# Side-chain changes in a minibinder against a Marinomonas class B acid phosphatase

The surface covered by this 71-residue minibinder, on the class B acid phosphatase of Marinomonas sp., combines a stretch near the target's N terminus, a patch of aromatic and aliphatic side chains bordered by basic residues, and loops near the C terminus. All structures and outcomes here are computed predictions, and no binding has been measured.

Target sequence: DPKTPGTHKGYSTIDMTTAGMPADVKMISVADIQKELQGKAPFAVGFDIDDTTLFSTPVFYRGQQEFSPNGYSYLTNQDFWDKANCGWDAFSMPKNIAKELIAMHQERGDSIYFITGRTGSDCNFTTEYLKKTFDIKDMHDVIFAGSSRTEYTKTKYIKNNDIKIYYGDADGDIISARDAGAEGIRVMRAANSSYTPIPKNGIYGERVLKDSQY

Starting binder sequence: MRVEVEYDEETGEVTVRAFDDDTGEELSSSDFFVFIQVIPKNGKPKIIKVAVLYEADDDSLQKVESEIELN

Predicted starting complex, target first:
Amino acid sequence: DPKTPGTHKGYSTIDMTTAGMPADVKMISVADIQKELQGKAPFAVGFDIDDTTLFSTPVFYRGQQEFSPNGYSYLTNQDFWDKANCGWDAFSMPKNIAKELIAMHQERGDSIYFITGRTGSDCNFTTEYLKKTFDIKDMHDVIFAGSSRTEYTKTKYIKNNDIKIYYGDADGDIISARDAGAEGIRVMRAANSSYTPIPKNGIYGERVLKDSQY
Amino acid sequence: MRVEVEYDEETGEVTVRAFDDDTGEELSSSDFFVFIQVIPKNGKPKIIKVAVLYEADDDSLQKVESEIELN
């Protein structure tokens, strides 16, 4: 009986898989990227973490409830970031699209970077968690770029590490990649992410990974 | 904690229920948080992944994962 006490309200999977697709989006698959790169020498690739590599709403929802209910000040609270970075990432759900992308790039011998807008902490948990979770053998430490209202903080890290492709869900990821001379490829944000509103995928003419919301 | 995931093909809705391991009783929705991922194939839901977060008796945060594959 779906009305039994303790049952959560359902999610519409149709909405979760179909929401927000604009016309004229250049949709690609991991296989398309793999085919394009066939025969090319290894190079550096980069990934955002939240909503790109990890469905991290469990961390950010909990952080908001604990540190700033109904508000956003938890995002400038170092105690929150220490919880997130030093253990709570284990409660995020790894995204399937990231598993596929990372496996494909690793098979090619590409260098794997993670660059996040998160504030950093004095611990290695996030790096170790990603390395273990995605079975990454030659992983660079996570780069905590922070965030800014006046500049795209990821651009310099993408440029300085010679990253050729940067995967991200946010507009800033696409812009940062292009400013650095790299291709930004859009990973779609899950419809049930706590980070709203969902970006308008393809708005800059960038390629968008199909079936990448999860 | 034991988690059951149900999918209603007519409505497209996912329902998550949780049960106490010791008593077998269904837990109140106020006792846990549910996070759902949907992996599509050909525009249709294919895999439903669920994470349930709760506070154990010692106030530690715990996670139970479950998934179902749809036809």

Each design is made from the current lead, initially the starting binder, and its changes carry forward only if it takes the lead.

## 1. S29I/F35W/K63L

Binder S29 grazes target G6, F35 rests on target F55, T57 and P58, and K63 contacts target F91 and hydrogen-bonds to the neighbouring backbone. Carrying these changes, the binder is predicted to bind far more weakly than the current lead. No reliable pose emerges, so the cause remains unassigned.

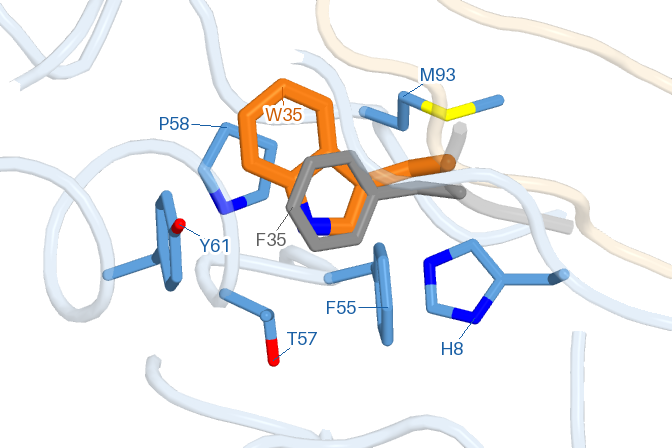
F35W is shown near target F55, T57 and P58, with the old side chain gray, the new one orange and target residues blue. In every panel, a dashed line is a polar contact in that particular model; the text goes by what most predictions agree on, which may be fewer bonds.

## 2. E13D/S29L/F35G/I39F

Binder S29 and F35 change again, along with E13, which touches target Y11, and I39, which touches target N96. Prediction places this design below the current lead. Its placement is uncertain, although glycine would plausibly leave the phenylalanine's site empty.

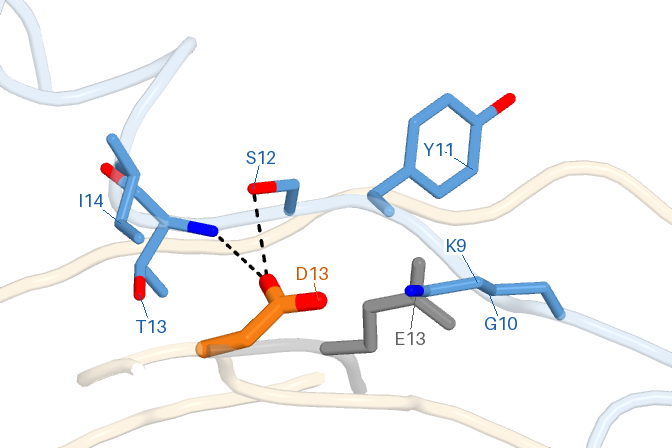
E13D is shown beside target K9 through I14.

## 3. R17Q/V38S/P45H/L61W

Binder R17 has no lasting partner, V38 lies against target T13, M16, T17 and Y214, P45 meets target T13, and L61 meets target F91. Binding is expected to decrease relative to the current lead.

The binder shifts and loses its backbone hydrogen bonds to target Y11 and T13. H45 reaches target I14 and Y214 and W61 adds target R62, but S38 keeps only target Y214, suggesting that serine is too small and polar here.

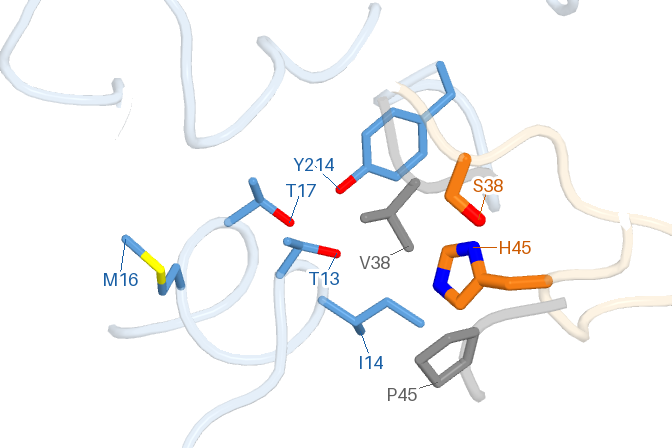
V38S and P45H are shown with target T13, I14, M16, T17 and Y214.

## 4. F32Y/F33Q

Binder F32, in a loop, brushes target G6, while F33, on strand 3, lies against target Y61. Should these changes be adopted, the target is predicted to be held much more tightly, and this design becomes the current lead.

Q33 still meets target Y61, and Y32 has no persistent contact. More polar side chains may suit this edge of the interface, but the contacts do not explain so large a gain.

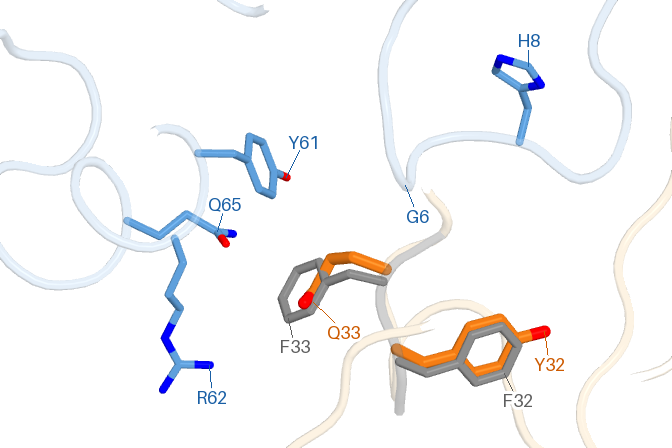
F32Y and F33Q are shown with target G6, H8 and Y61.

## 5. Q33F/V34I/P40V

On strand 3, binder Q33, V34 and P40 touch target Y61, Y11 and D211, respectively. Judged against the current lead, these changes confer diminished predicted binding.

Yet F33 adds target G6 and T7, I34 hydrogen-bonds through its backbone to target G6 and Y11, and V40 adds target T17. The decline fits a preference for glutamine at position 33, without isolating it.

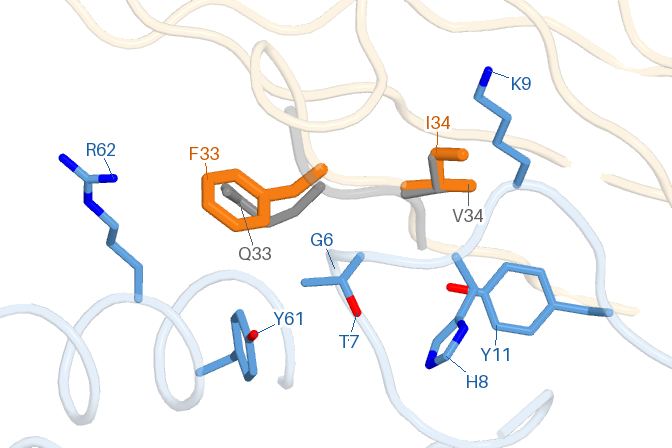
Q33F and V34I are shown with target G6, K9, Y11 and Y61.

## 6. E13D/F35G/A51I

Binder E13 skims target Y11 and S12, F35 sits among target P5, F55, T57, P58 and Y61, and A51 touches target M93. With these changes, the binder is greatly impaired in modelled binding.

D13 forms a salt bridge with target K9 and I51 adds target F91, but G35 makes little contact, and the shifted binder loses its backbone bonds to target Y11 and T13. Removing the ring probably removes an anchor.

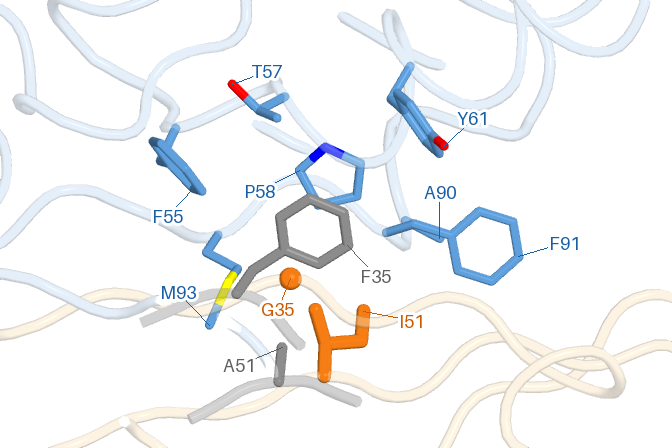
F35G and A51I are shown with target F55, P58, F91 and M93.

## 7. Y7L/F35E/Q37D/Q62F

Besides F35, this design replaces binder Y7, on target T13, and Q62, near target F91. It also replaces Q37, which contacts target M93, Y214 and the P94 backbone. The computed result falls far below the current lead. No dependable pose is found, perhaps because carboxylates at positions 35 and 37 are costly to bury against a largely nonpolar surface.

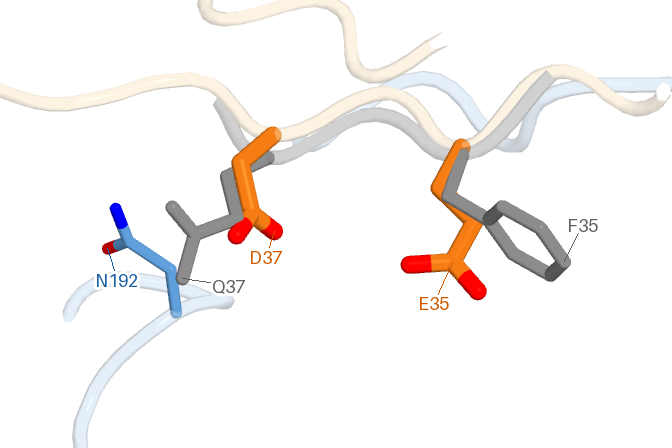
F35E and Q37D are shown near target N192, with the old binder laid onto the new pose.

## 8. F35I/G43N/L53Y

Binder F35 and L53 share target P58, L53 also touches target F91, and G43 grazes target D211. For this variant, binding is expected to drop sharply relative to the current lead. The pose is unresolved, but hydrophobicity alone may be insufficient at position 35, or tyrosine may crowd position 53.

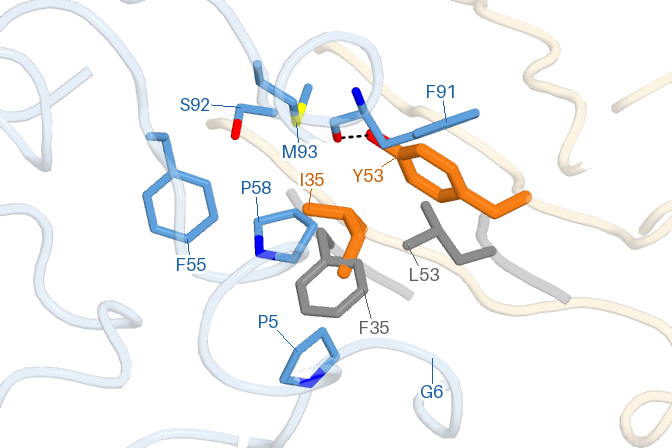
F35I and L53Y are shown with target F55, P58, F91 and M93.

## 9. V34P/I36V/A51V/A56G

Binder V34 touches target Y11, I36 contacts target Y11, M16 and N192, A51 meets target M93, and A56 has no regular partner. With these changes adopted, the target is predicted to be held more tightly, making this the current lead.

P34 now meets target H8, while V36 and V51 keep their predecessors' partners. Binder R17 gains target T7, and S28 gains target K3 and T4. Proline may restrain the backbone usefully and valine may cover target M93 better, though neither effect is isolated.

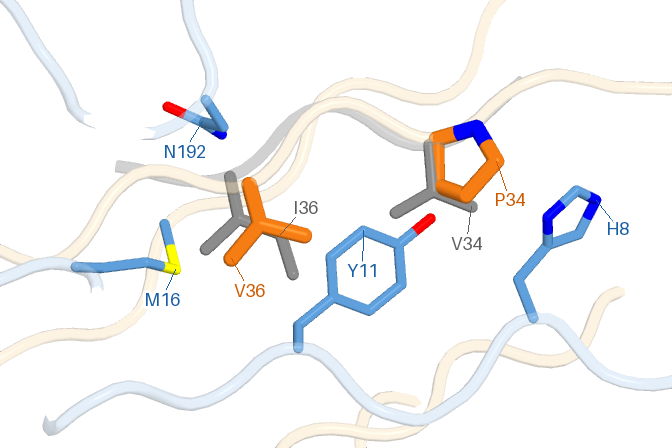
V34P and I36V are shown with target H8, Y11, M16 and N192.

## 10. S29Y/V36H/Q37Y

Binder S29 now contacts target G6 and H8, V36 rests on target Y11 and M16, and Q37 lies against target F55, M93 and Y214. Against the current lead, these changes confer greatly diminished predicted binding. The binder cannot be placed with confidence, possibly because the larger rings overcrowd the interface.

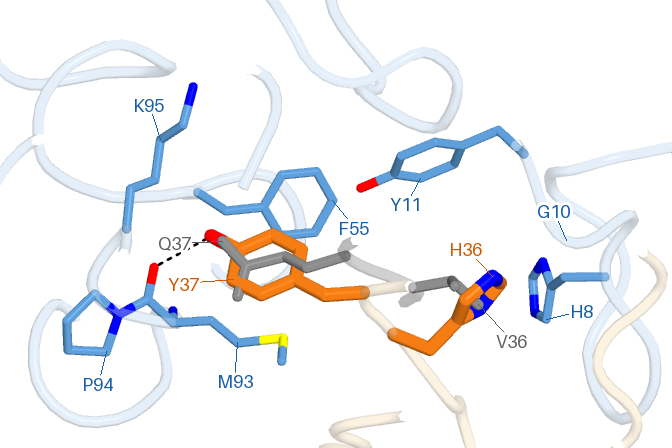
V36H and Q37Y are shown with target Y11, F55 and M93.

## 11. S29L/V36I/I39F

Binder S29 and V36 make backbone hydrogen bonds to target H8 and N192, respectively, and I39 touches target N96. Carrying these changes, the binder is predicted to be severely impaired in binding.

L29 disengages, I36 keeps valine's contacts, and F39 adds target Y214. Binder R17 and S28 lose their hold on target T7, K3 and T4. Since earlier leads contain I36, the other two changes seem likelier causes.

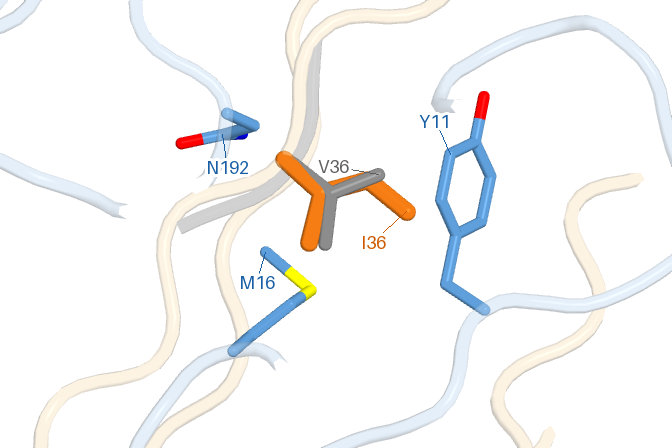
V36I is shown with target Y11, M16 and N192.

## 12. P45T/E55Y

On strand 4, binder P45 touches target T13 and E55 forms a salt bridge with target R62. Modelling puts this design far below the current lead.

Y55 lies against target R62 and hydrogen-bonds to target E66, while T45 loses contact. The binder shifts, separating Y7 and G12 from target T13. Losing either the charge pair or the proline's support could be responsible.

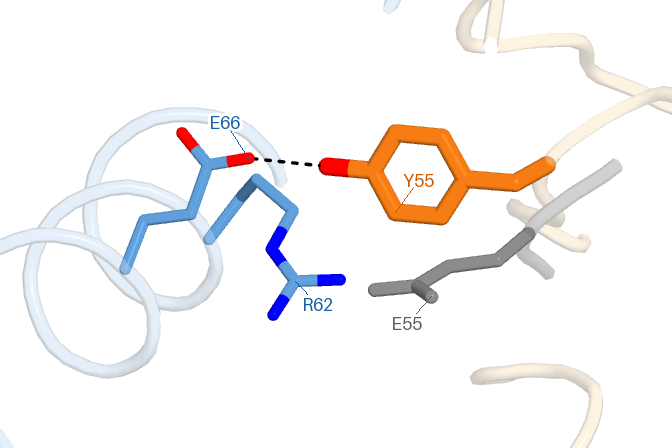
E55Y is shown with target R62 and E66.

## 13. D31I/P45S/D59Q

Binder D31 has no stable contact, P45 rests on target T13, and the D59 backbone hydrogen-bonds to target R62. Binding is expected to weaken relative to the current lead.

None of the new residues engages the target consistently, and the binder again slips from target T13. All three designs replacing P45 shift the pose, suggesting that proline helps align the binder.

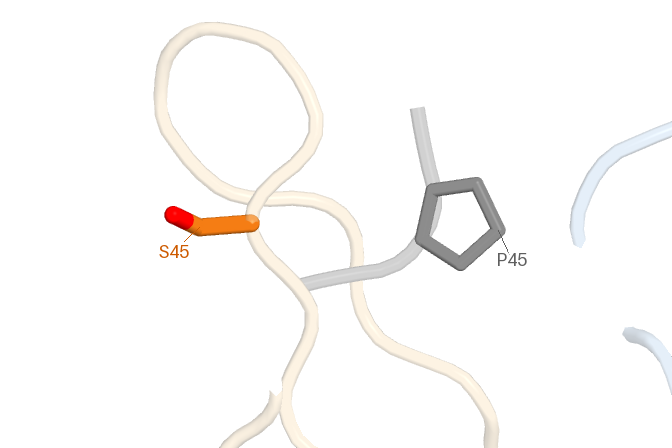
P45S is shown with the old binder laid onto the new pose and no target residue close enough to draw.

## 14. R17T/P40N

Binder R17 touches target T7, and P40 contacts target T17 and D211. Should these changes be adopted, the target is predicted to be held about equally tightly, so the current lead stays.

N40 keeps both partners, while binder T17 disengages. The pose shifts, and a new hydrogen bond from Y7 to target T13 may offset the one lost between V14 and target Y11.

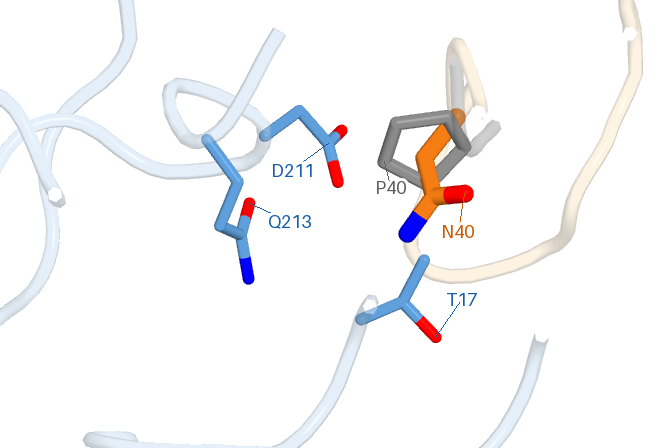
P40N is shown with target T17, D211 and Q213.

## 15. S29P/V38I/I39V

Binder S29 contacts target G6 and H8, V38 lies on target T13, M16 and T17, and I39 meets target N96. Judged against the current lead, these changes confer improved predicted binding, and the design takes its place.

I38 contacts target T13, M16 and Y214, whereas P29 and V39 only brush the target. Binder Y7 gains a hydrogen bond to target T13, and P40 reaches target Y214. Isoleucine may fill its site better, although its contribution is not separable.

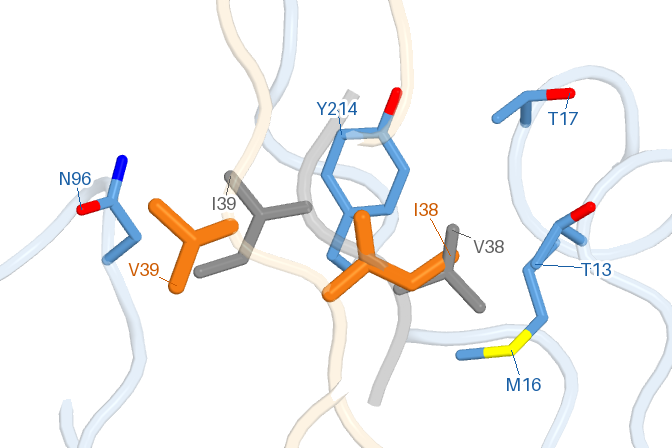
V38I and I39V are shown with target T13, M16, N96 and Y214.

## 16. E55D/E69P

Binder E55 lies along target R62 and forms a salt bridge with it, while E69, on strand 5, has no lasting contact. So changed, the binder is impaired in predicted binding.

D55 keeps the salt bridge without the packing, and binder V14 loses its backbone bond to target Y11. The shorter acid may contribute, or proline may disturb strand 5.

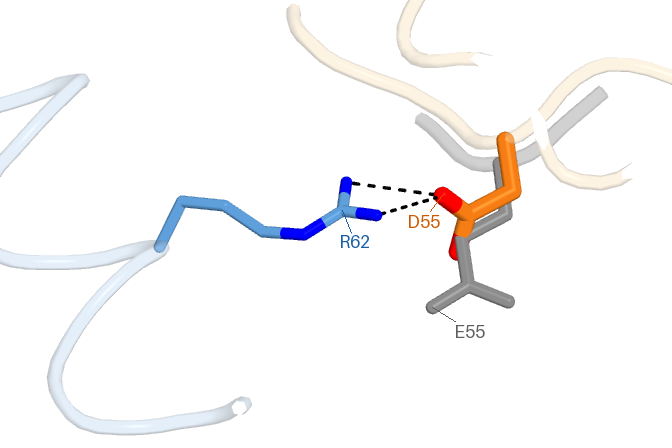
E55D is shown with target R62.

## 17. I48V/E55D/D59G

Binder E55, paired with target R62, changes alongside I48 and D59, which lightly touch target T13 and R62, respectively. Prediction places this design about level with the current lead, which is retained.

D55 again keeps the salt bridge, and V48 and G59 remain marginal. Aspartate thus appears tolerable, pointing tentatively to E69P as the liability in design 16.

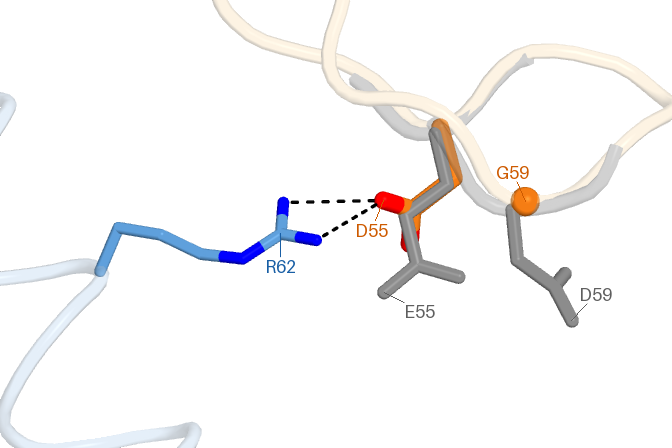
E55D and D59G are shown with target R62.

## What the target wants from a binder

Design 15 is the best overall, with a confidently modelled interface and far better predicted binding than the start. It accumulates S29P/F32Y/F33Q/V34P/I36V/V38I/I39V/A51V/A56G from designs 4, 9 and 15.

Final binder sequence: MRVEVEYDEETGEVTVRAFDDDTGEELSPSDYQPFVQIVPKNGKPKIIKVVVLYEGDDDSLQKVESEIELN

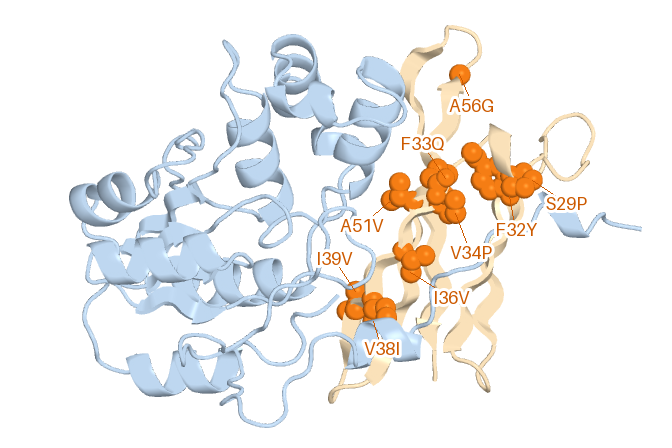
The final complex is shown with the target pale blue, the binder pale orange and side chains that differ from the start as orange spheres.

The predictions favor an interface centred on binder strand 3. F35 covers target F55, T57, P58 and Y61, and every design replacing it fares worse, though always alongside other changes. Around it, they favor glutamine at 33 to hydrogen-bond with target Y61, proline at 34, glutamine at 37 against target F55 and M93, and branched aliphatic residues at 36 and 38 against target Y11, M16 and Y214.

On one flank, the favored pose pairs the backbones of binder G12 and V14 with target T13 and Y11, apparently supported by Y7 and P45. On the other, nonpolar binder V51, L53 and L61 cover target M93 and F91, and an acid at 55 pairs with target R62.

The predictions disfavor combinations that replace binder P45, put acids at 35 and 37, introduce aromatic rings at 36, 37 or 39, or place serine at 38. In these models, new contacts elsewhere do not compensate when the backbone pairing with target T13 is lost.